# A minibinder against the strand and helix of a bacterial hypoxanthine phosphoribosyltransferase

Let us begin with the surface that the binder covered. On our target, a bacterial hypoxanthine phosphoribosyltransferase, a loop led into an exposed beta strand, and a helix lay alongside. The strand offered backbone groups for hydrogen bonding, while leucine, valine and phenylalanine formed a nonpolar patch with several arginines nearby.

Here is the target: MDKKETIKYFSRMENLEMVITKEEIQTKISDIATVINSDYADKDPIFIGVLNGSFMFMADLLRKIKLNCEVDFIKISSYADATRTSGTVRLIKDISADINGRHVIIVEDIVDTGLTVRFLKRRMQDSGTLSVEFISLLFKETDASVGVKIKYVGFNIPNKYVVGYGLDYAQKLRSLESIYTMRELPPE

And here is the starting binder, 86 residues long: DEGSILNYDPDRNTVDFGFNDGDPDDVLYARPGEDGEGINALFVYSDGGTEFYFLDLYNLDREERLARVRVLERIIRADRRAHRAQ

Predicted complex (target, then binder):
């Protein structure tokens, strides 16, 4: 099945299997926010969302944060070409905020290899931050993610491709309210 | 087909400046990460545009690091060609 047929196939709901419901997502976000509100009570953190995939999670999380905080975004490349995806990150839009002396919380949609975590942690630490911690809605348990430490994890998931709630396939499906996996691609 | 633009030494895990006969005003700055497990690269185009790249070399052996560096060099060259075509 060529790329256009594959995209069309997975755009149909019958080819998706729901893994995490919108209700489960919202409950988890509330739980995480409660812990963050306690952990950062007097630290005035800055939340940095990693575009594009984190935008829904970031928005829902922030509506439950009760801290005096700032918000910014960073956009890094989504090189999905297997021949070009070999550990390379391209910075498309950096943060505008001055994070020197700040407590930074980076908001991710999903961690699978730790590449983004290692890049962003180093970059934020080099800017003289007081602390850098990560929130990830999803964590893929893979050989590549062994040893990657994330302070706040929503759901641990198996190594399957997931879409919805900001996560895309070929820029499609981000607006789904729940998280789905793709059913096995049919043989040709 | 094109020469090295990072001059990466996999035995010392070092990089150096390199140009491959492009626009003489285009500049590539590269250095290892603080822990030596990556490469930071900033490409500055003659029109003032920039691209920042990070290559992750974490937990890779010598041959894997070489292969990833070669891929990064291809990405930078392709981005340079695309920039010039604008």
């Amino acid at each position: 099945m060529d790329k256009k047929e594959t995209i069309k196939y997975f755009s149909r709901m019958e080819n998706l299997e729901m893994v995490i419901t919108k209700e489960e997502i919202q409950t988890k976000i509330s739980d995480i926010a409660t812990v963050i509100n306690s952990d950062y009570a007097d630290k005035d953190p800055i939340f940095i969302g990693v575009l594009n995939g984190s935008f829904m999670f970031m928005a829902d999380l922030l509506r439950k944060i009760k801290l005096n905080c700032e918000v910014d975004f960073i956009k890094i490349s989504s090189y999905a070409d297997a021949t070009r995806t070999s550990g390379t990150v391209r910075l498309i839009k950096d943060i505008s905020a001055d994070i020197n002396g700040r407590h930074v919380i980076i908001v991710e949609d999903i961690v699978d290899t730790g590449l983004t975590v290692r890049f962003l942690k180093r970059r934020m630490q080099d800017s003289g931050t007081l602390s850098v911690e990560f929130i990830s809605l999803l964590f893929k348990e893979t050989d590549a993610s062994v040893g990657v430490k994330i302070k706040y994890v929503g759901f641990n998931i198996p190594n399957k491709y997931v879409v919805g709630y900001g996560l895309d396939y070929a820029q499609k499906l981000r607006s789904l309210e729940s998280i789905y996996t793709m059913r096995e691609l049919p043989p040709e | 087909d094109e020469g090295s633009i990072l001059n990466y030494d996999p035995d010392r895990n070092t990089v150096d400046f390199g140009f491959n006969d492009g626009d003489p005003d285009d500049v590539l700055y590269a250095r290892p990460g603080e822990d030596g497990e990556g490469i930071n690269a900033l490409f500055v185009y003659s029109d003032g545009g920039t691209e920042f790249y990070f290559l992750d070399l974490y937990n890779l052996d010598r041959e894997e690091r070489l292969a990833r560096v070669r891929v990064l060099e291809r990405i930078i060259r392709a981005d340079r060609r695309a920039h010039r075509a604008q």

Everything I say about binding was inferred from predicted structures, and neither structures nor outcomes were measured.

At the start, the binder's third strand paired with the target's strand: binder Phe52, Phe54 and Asp56 made backbone hydrogen bonds to target Leu91, Val89 and Gly87, respectively. The binder's helix added contacts through Arg68, Ile75 and Asp79. A script chose the mutations, and each candidate was compared with the best design up to that point, which I will call the parent sequence.

## I75V

Our first candidate carried I75V, and it was predicted to bind more weakly. Ile75, on the binder's helix, had rested against target Tyr79 and Thr88. Valine is also branched and nonpolar, but one carbon smaller, so it may have filled that space less well. The candidate could not be placed reliably on the target, leaving us no new contacts to inspect. Isoleucine stayed.

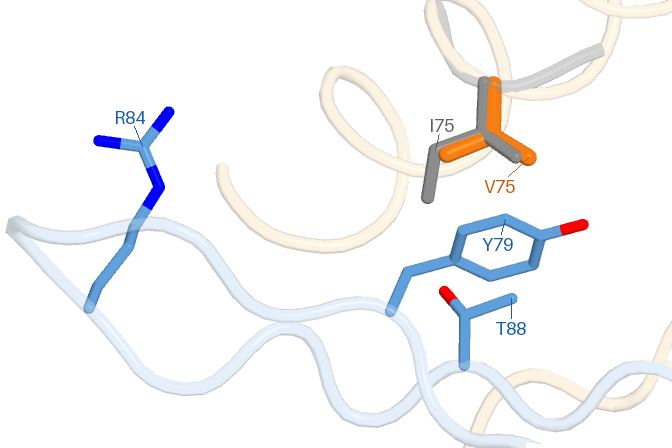
Binder mutation I75V beside target Tyr79, Arg84 and Thr88, with the old side chain in gray, the new one in orange and target residues in blue. In every panel, a dashed line is a polar contact in that particular model; a bond that most other predictions lack is treated as absent in the text.

## G38S + D79E

With G38S + D79E, the design was predicted to bind much more tightly. Position 38, in the binder's second strand, only grazed target Arg122 as either glycine or serine. On the binder's helix, Glu79 kept the aspartate's hydrogen bond to target Tyr79 and salt bridge to target Arg90, and its longer chain also lay against that arginine.

Elsewhere, binder Leu72 met target Thr88, and binder Glu34 no longer sat near the like charge of target Asp126. Better packing and less repulsion could both have helped, but we cannot credit either mutation alone. Both entered the parent sequence.

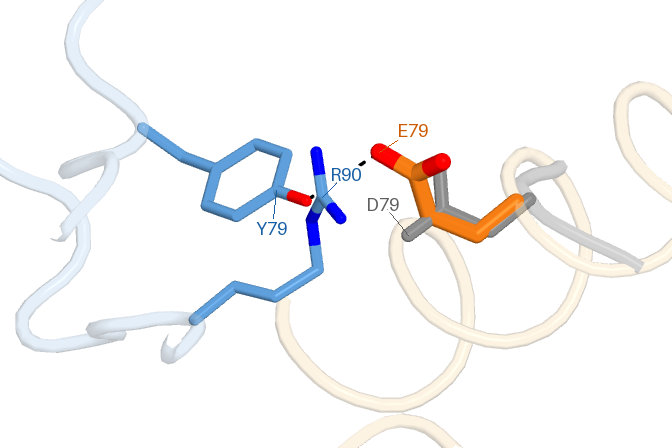
Binder mutation D79E with target Tyr79 and Arg90.

## G33S + V71S

Next came G33S + V71S, a candidate predicted to bind more tightly than its parent. Binder loop position 33 made only glancing contact with target Arg122, before and after. On the binder's helix, Val71 had brushed target Ser86, and Ser71 brushed both Ser86 and Asp81. A small polar side chain might suit that polar loop, but such faint contacts do not really explain the gain. Both serines were carried forward.

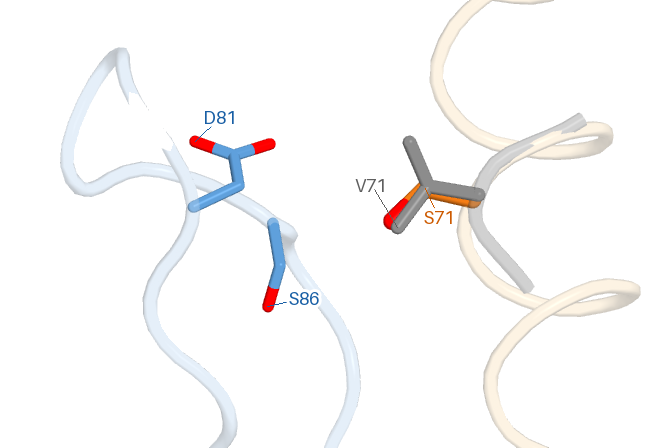
Binder mutation V71S near target Asp81 and Ser86.

## D35E + D56F

The pair D35E + D56F gave a design predicted to bind much more weakly. Consider what these aspartates had been doing. Binder Asp35, in a loop, formed a salt bridge with target Arg122. Binder Asp56 formed another with target Arg118, while also contacting Gly87 and Leu115.

Glutamate preserved the first charge, whereas phenylalanine replaced the second with a bulky ring. That makes position 56 the natural suspect, although the mutations came together and there was no dependable model of the complex. Neither was kept.

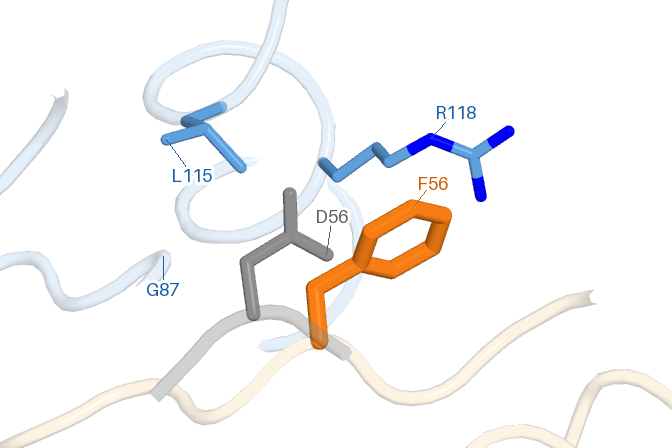
Binder mutation D56F with target Gly87, Leu115 and Arg118.

## D56M

Carrying D56M alone, the binder was predicted to bind much more weakly. Met56 retained the backbone hydrogen bond to target Gly87 and leaned on target Leu115 and Arg118, but it could not make the salt bridge. Its neighbors suffered too: binder Phe52 lost its packing with target Phe119, and binder Phe54 with target Leu115. My reading is that touching the arginine was a poor substitute for pairing with its charge. The parent sequence stood.

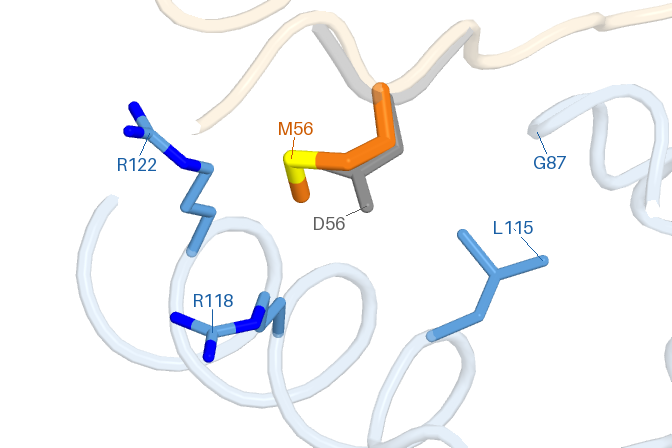
Binder mutation D56M among target Gly87, Leu115, Arg118 and Arg122.

## F52M

The F52M candidate was predicted to bind about as tightly as the parent sequence. Like the phenylalanine, Met52 on the binder's pairing strand made a backbone hydrogen bond to target Leu91 and nestled against Leu91 and Phe119. Binder Phe54 also picked up contact with target Arg122. Apparently position 52 did not require a ring. With no gain, Phe52 remained.

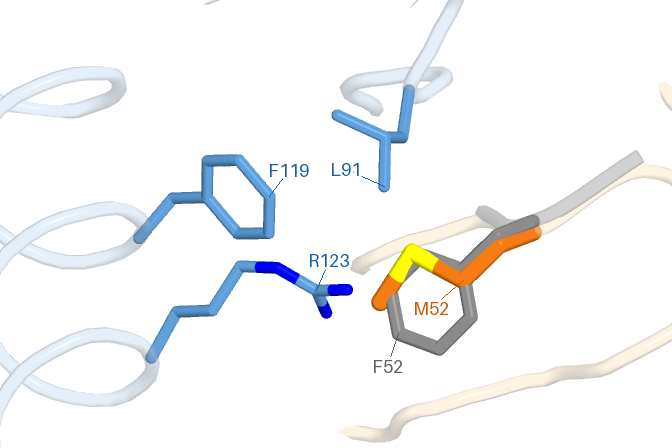
Binder mutation F52M beside target Leu91, Phe119 and Arg123.

## L55I + E79Q

For L55I + E79Q, the prediction was weaker binding. Leu55, on the binder's pairing strand, had sat against target Gly87; isoleucine, which branches closer to the backbone, only skimmed target Ser86, Gly87 and Thr88. Binder Gln79 lost the glutamate's hydrogen bond and packing with target Tyr79, along with the salt bridge to target Arg90. Binder Leu72 also came away from target Thr88. Contacts loosened at both mutated sites, so we cannot assign the blame to one, and the pair was dropped.

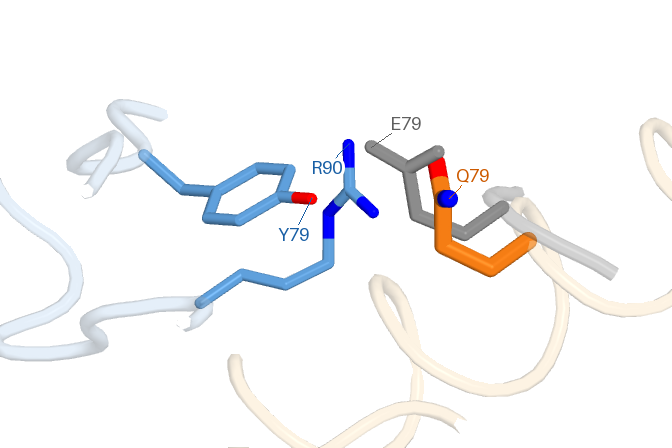
Binder mutation E79Q with target Tyr79 and Arg90.

## F54W + E79D

Combining F54W + E79D left predicted binding about where it was. In the middle of the binder's pairing strand, Trp54 kept the backbone bond to target Val89, still covered Val89, Leu115 and Phe119, and also reached Arg118. Binder Asp79 held the hydrogen bond to target Tyr79, but lost the packing there and the salt bridge to target Arg90. Perhaps a gain offset a loss, or perhaps neither mutation mattered much. The parent sequence was retained.

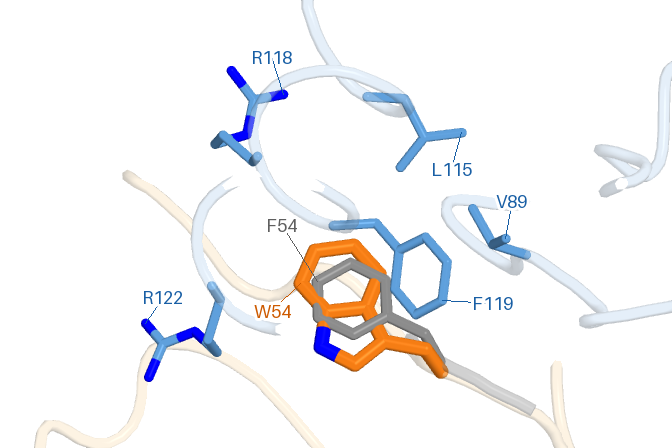
Binder mutation F54W among target Val89, Leu115, Arg118, Phe119 and Arg122.

## E79V

With E79V by itself, the design was predicted to bind about as well as before. Binder Val79 lay against target Arg90, giving up both the salt bridge and the hydrogen bond to target Tyr79, while binder Phe54 gained contact with target Arg122. Notice that an attractive-looking salt bridge was dispensable here. That should make us cautious about explaining the earlier paired mutations by the charge at this position. Glu79 stayed in the parent sequence.

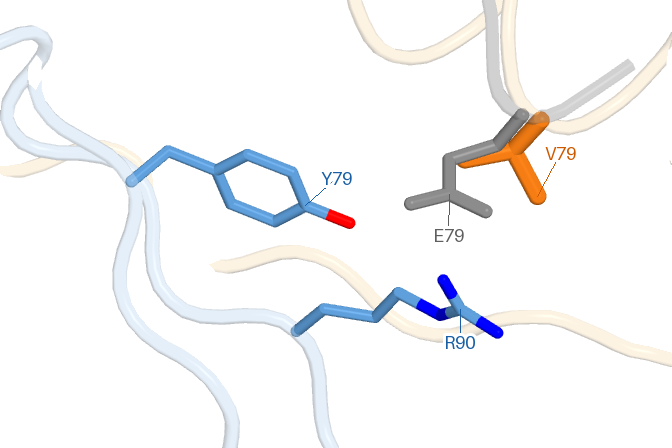
Binder mutation E79V with target Tyr79 and Arg90.

## E51A + F52N

The candidate bearing E51A + F52N showed no clear change in predicted binding. On the binder's pairing strand, Ala51 gave up the glutamate's salt bridge and scarcely reached target Arg90. Asn52 lost target Phe119 but kept its packing and backbone bond with target Leu91. Binder Leu72 lost target Thr88 as well. The contacts alone would have suggested a penalty; possibly the backbone pairing mattered more than the side chains at this end of the strand. Neither mutation was adopted.

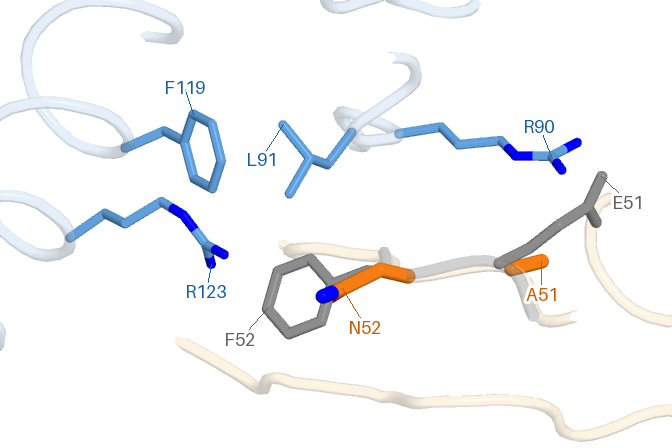
Binder mutations E51A + F52N with target Arg90, Leu91, Phe119 and Arg123.

## R68Q

After R68Q, the binder was predicted to bind with much the same strength. Arg68, on its helix, had lain along target loop residues Ser86 and Gly87, whereas the shorter glutamine made only light contact with them and with Arg84. Binder Tyr53 gained packing with target Thr88 as binder Leu55 lost it with target Gly87. The arginine's contact seemed replaceable, but the parent sequence went unchanged.

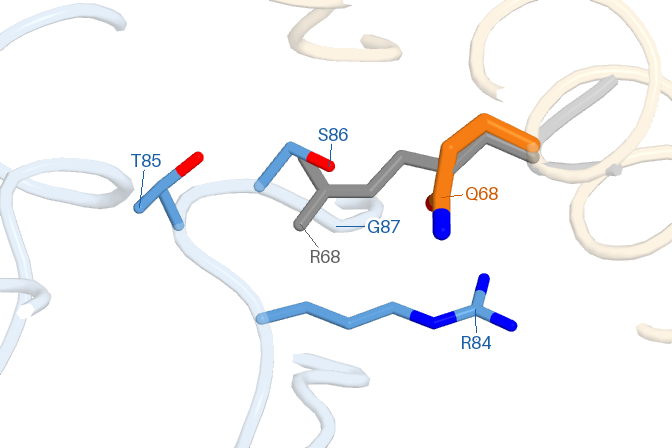
Binder mutation R68Q beside target Arg84, Thr85, Ser86 and Gly87.

## D56V

The D56V candidate was predicted to bind much more weakly. Binder Val56 preserved the backbone bond to target Gly87 and touched Leu115 and Arg118, without the salt bridge. Binder Phe54 lost its packing with target Val89 and Leu115 and met Arg122, while binder Tyr53 gained target Thr88. Valine generally suits a strand, yet it fared like methionine, which again pointed to the missing carboxylate. Asp56 was kept.

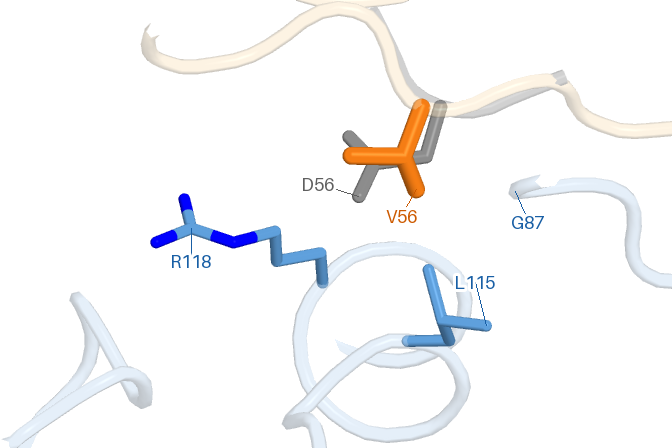
Binder mutation D56V with target Gly87, Leu115 and Arg118.

## S33D + F54T

Together, S33D + F54T produced a design predicted to bind much more weakly. In the binder's loop, Asp33 turned a faint contact with target Arg122 into packing and a salt bridge, and binder Tyr53 gained target Thr88. Binder Thr54 kept its backbone bond and its contacts with target Val89 and Phe119, but no longer reached Leu115. Binder Phe52 also lost target Phe119. I would infer that thinner coverage of the nonpolar patch outweighed the new charge pair, although neither mutation was tested alone. Both were discarded.

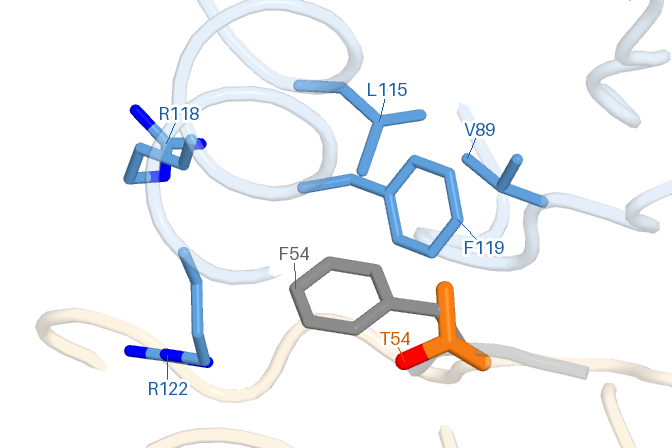
Binder mutation F54T among target Val89, Leu115, Arg118, Phe119 and Arg122.

## F43V

With F43V, the binder was predicted to bind more tightly. Position 43 lay in its second strand, and neither phenylalanine nor valine made lasting contact with the target, so the contacts offer no explanation. An effect on the binder's own fold is one possibility. Val43 joined the parent sequence.

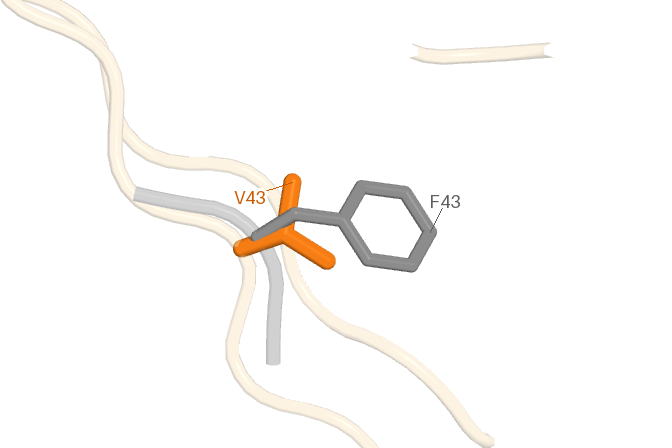
Binder mutation F43V, with no target residue near enough to be drawn.

## F54Y + D56Q

The F54Y + D56Q candidate was predicted to bind much more weakly. Both binder residues kept their backbone hydrogen bonds. Tyr54 still lay against target Val89 and Phe119 but lost Leu115, while Gln56 touched target Leu115 but lost the packing with Gly87 and the salt bridge to Arg118. This fitted the other uncharged replacements of Asp56, though the tyrosine's hydroxyl may have contributed. The pair was left behind.

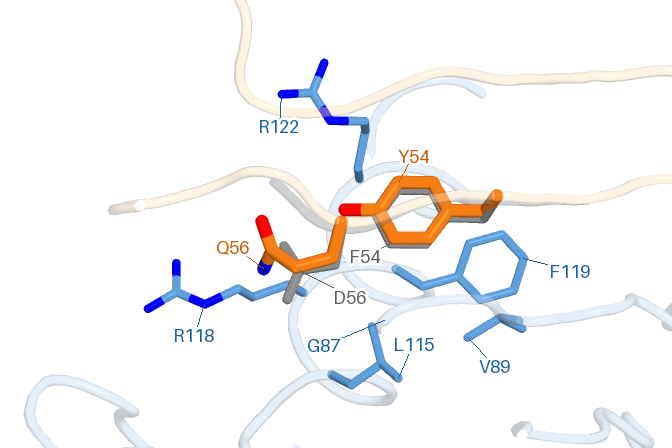
Binder mutations F54Y + D56Q with target Gly87, Val89, Leu115, Arg118, Phe119 and Arg122.

## G33S + G38S + F43V + V71S + D79E

The best design overall carried G33S + G38S + F43V + V71S + D79E. It was predicted to bind much more tightly than the start, and its interface was modelled with confidence.

Here is its sequence: DEGSILNYDPDRNTVDFGFNDGDPDDVLYARPSEDGESINALVVYSDGGTEFYFLDLYNLDREERLARVRSLERIIRAERRAHRAQ

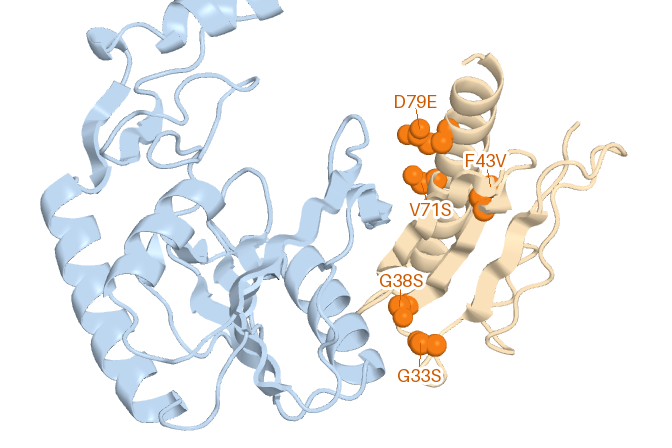
The whole final complex, with the target in pale blue, the binder in pale orange and side chains that differ from the start as orange spheres.

So what did this target want from a binder? The predictions favored a strand paired with target Gly87, Val89 and Leu91, carrying aspartate at binder position 56 to meet target Arg118. They appeared to favor a large nonpolar ring at position 54, phenylalanine or possibly tryptophan, over target Val89, Leu115 and Phe119. On the binder's helix, they preferred isoleucine to valine at position 75, against target Tyr79 and Thr88.

Binder positions 51, 52, 68 and 79 were more forgiving, and either salt bridge to target Arg90 could be given up. Valine was favored at binder position 43, away from the interface, while the serines and Glu79 earned their places only in pairs. The changes to avoid, on these predictions, were shortening binder Ile75, pulling position 54 off target Leu115 and, most consistently, replacing binder Asp56 with an uncharged side chain.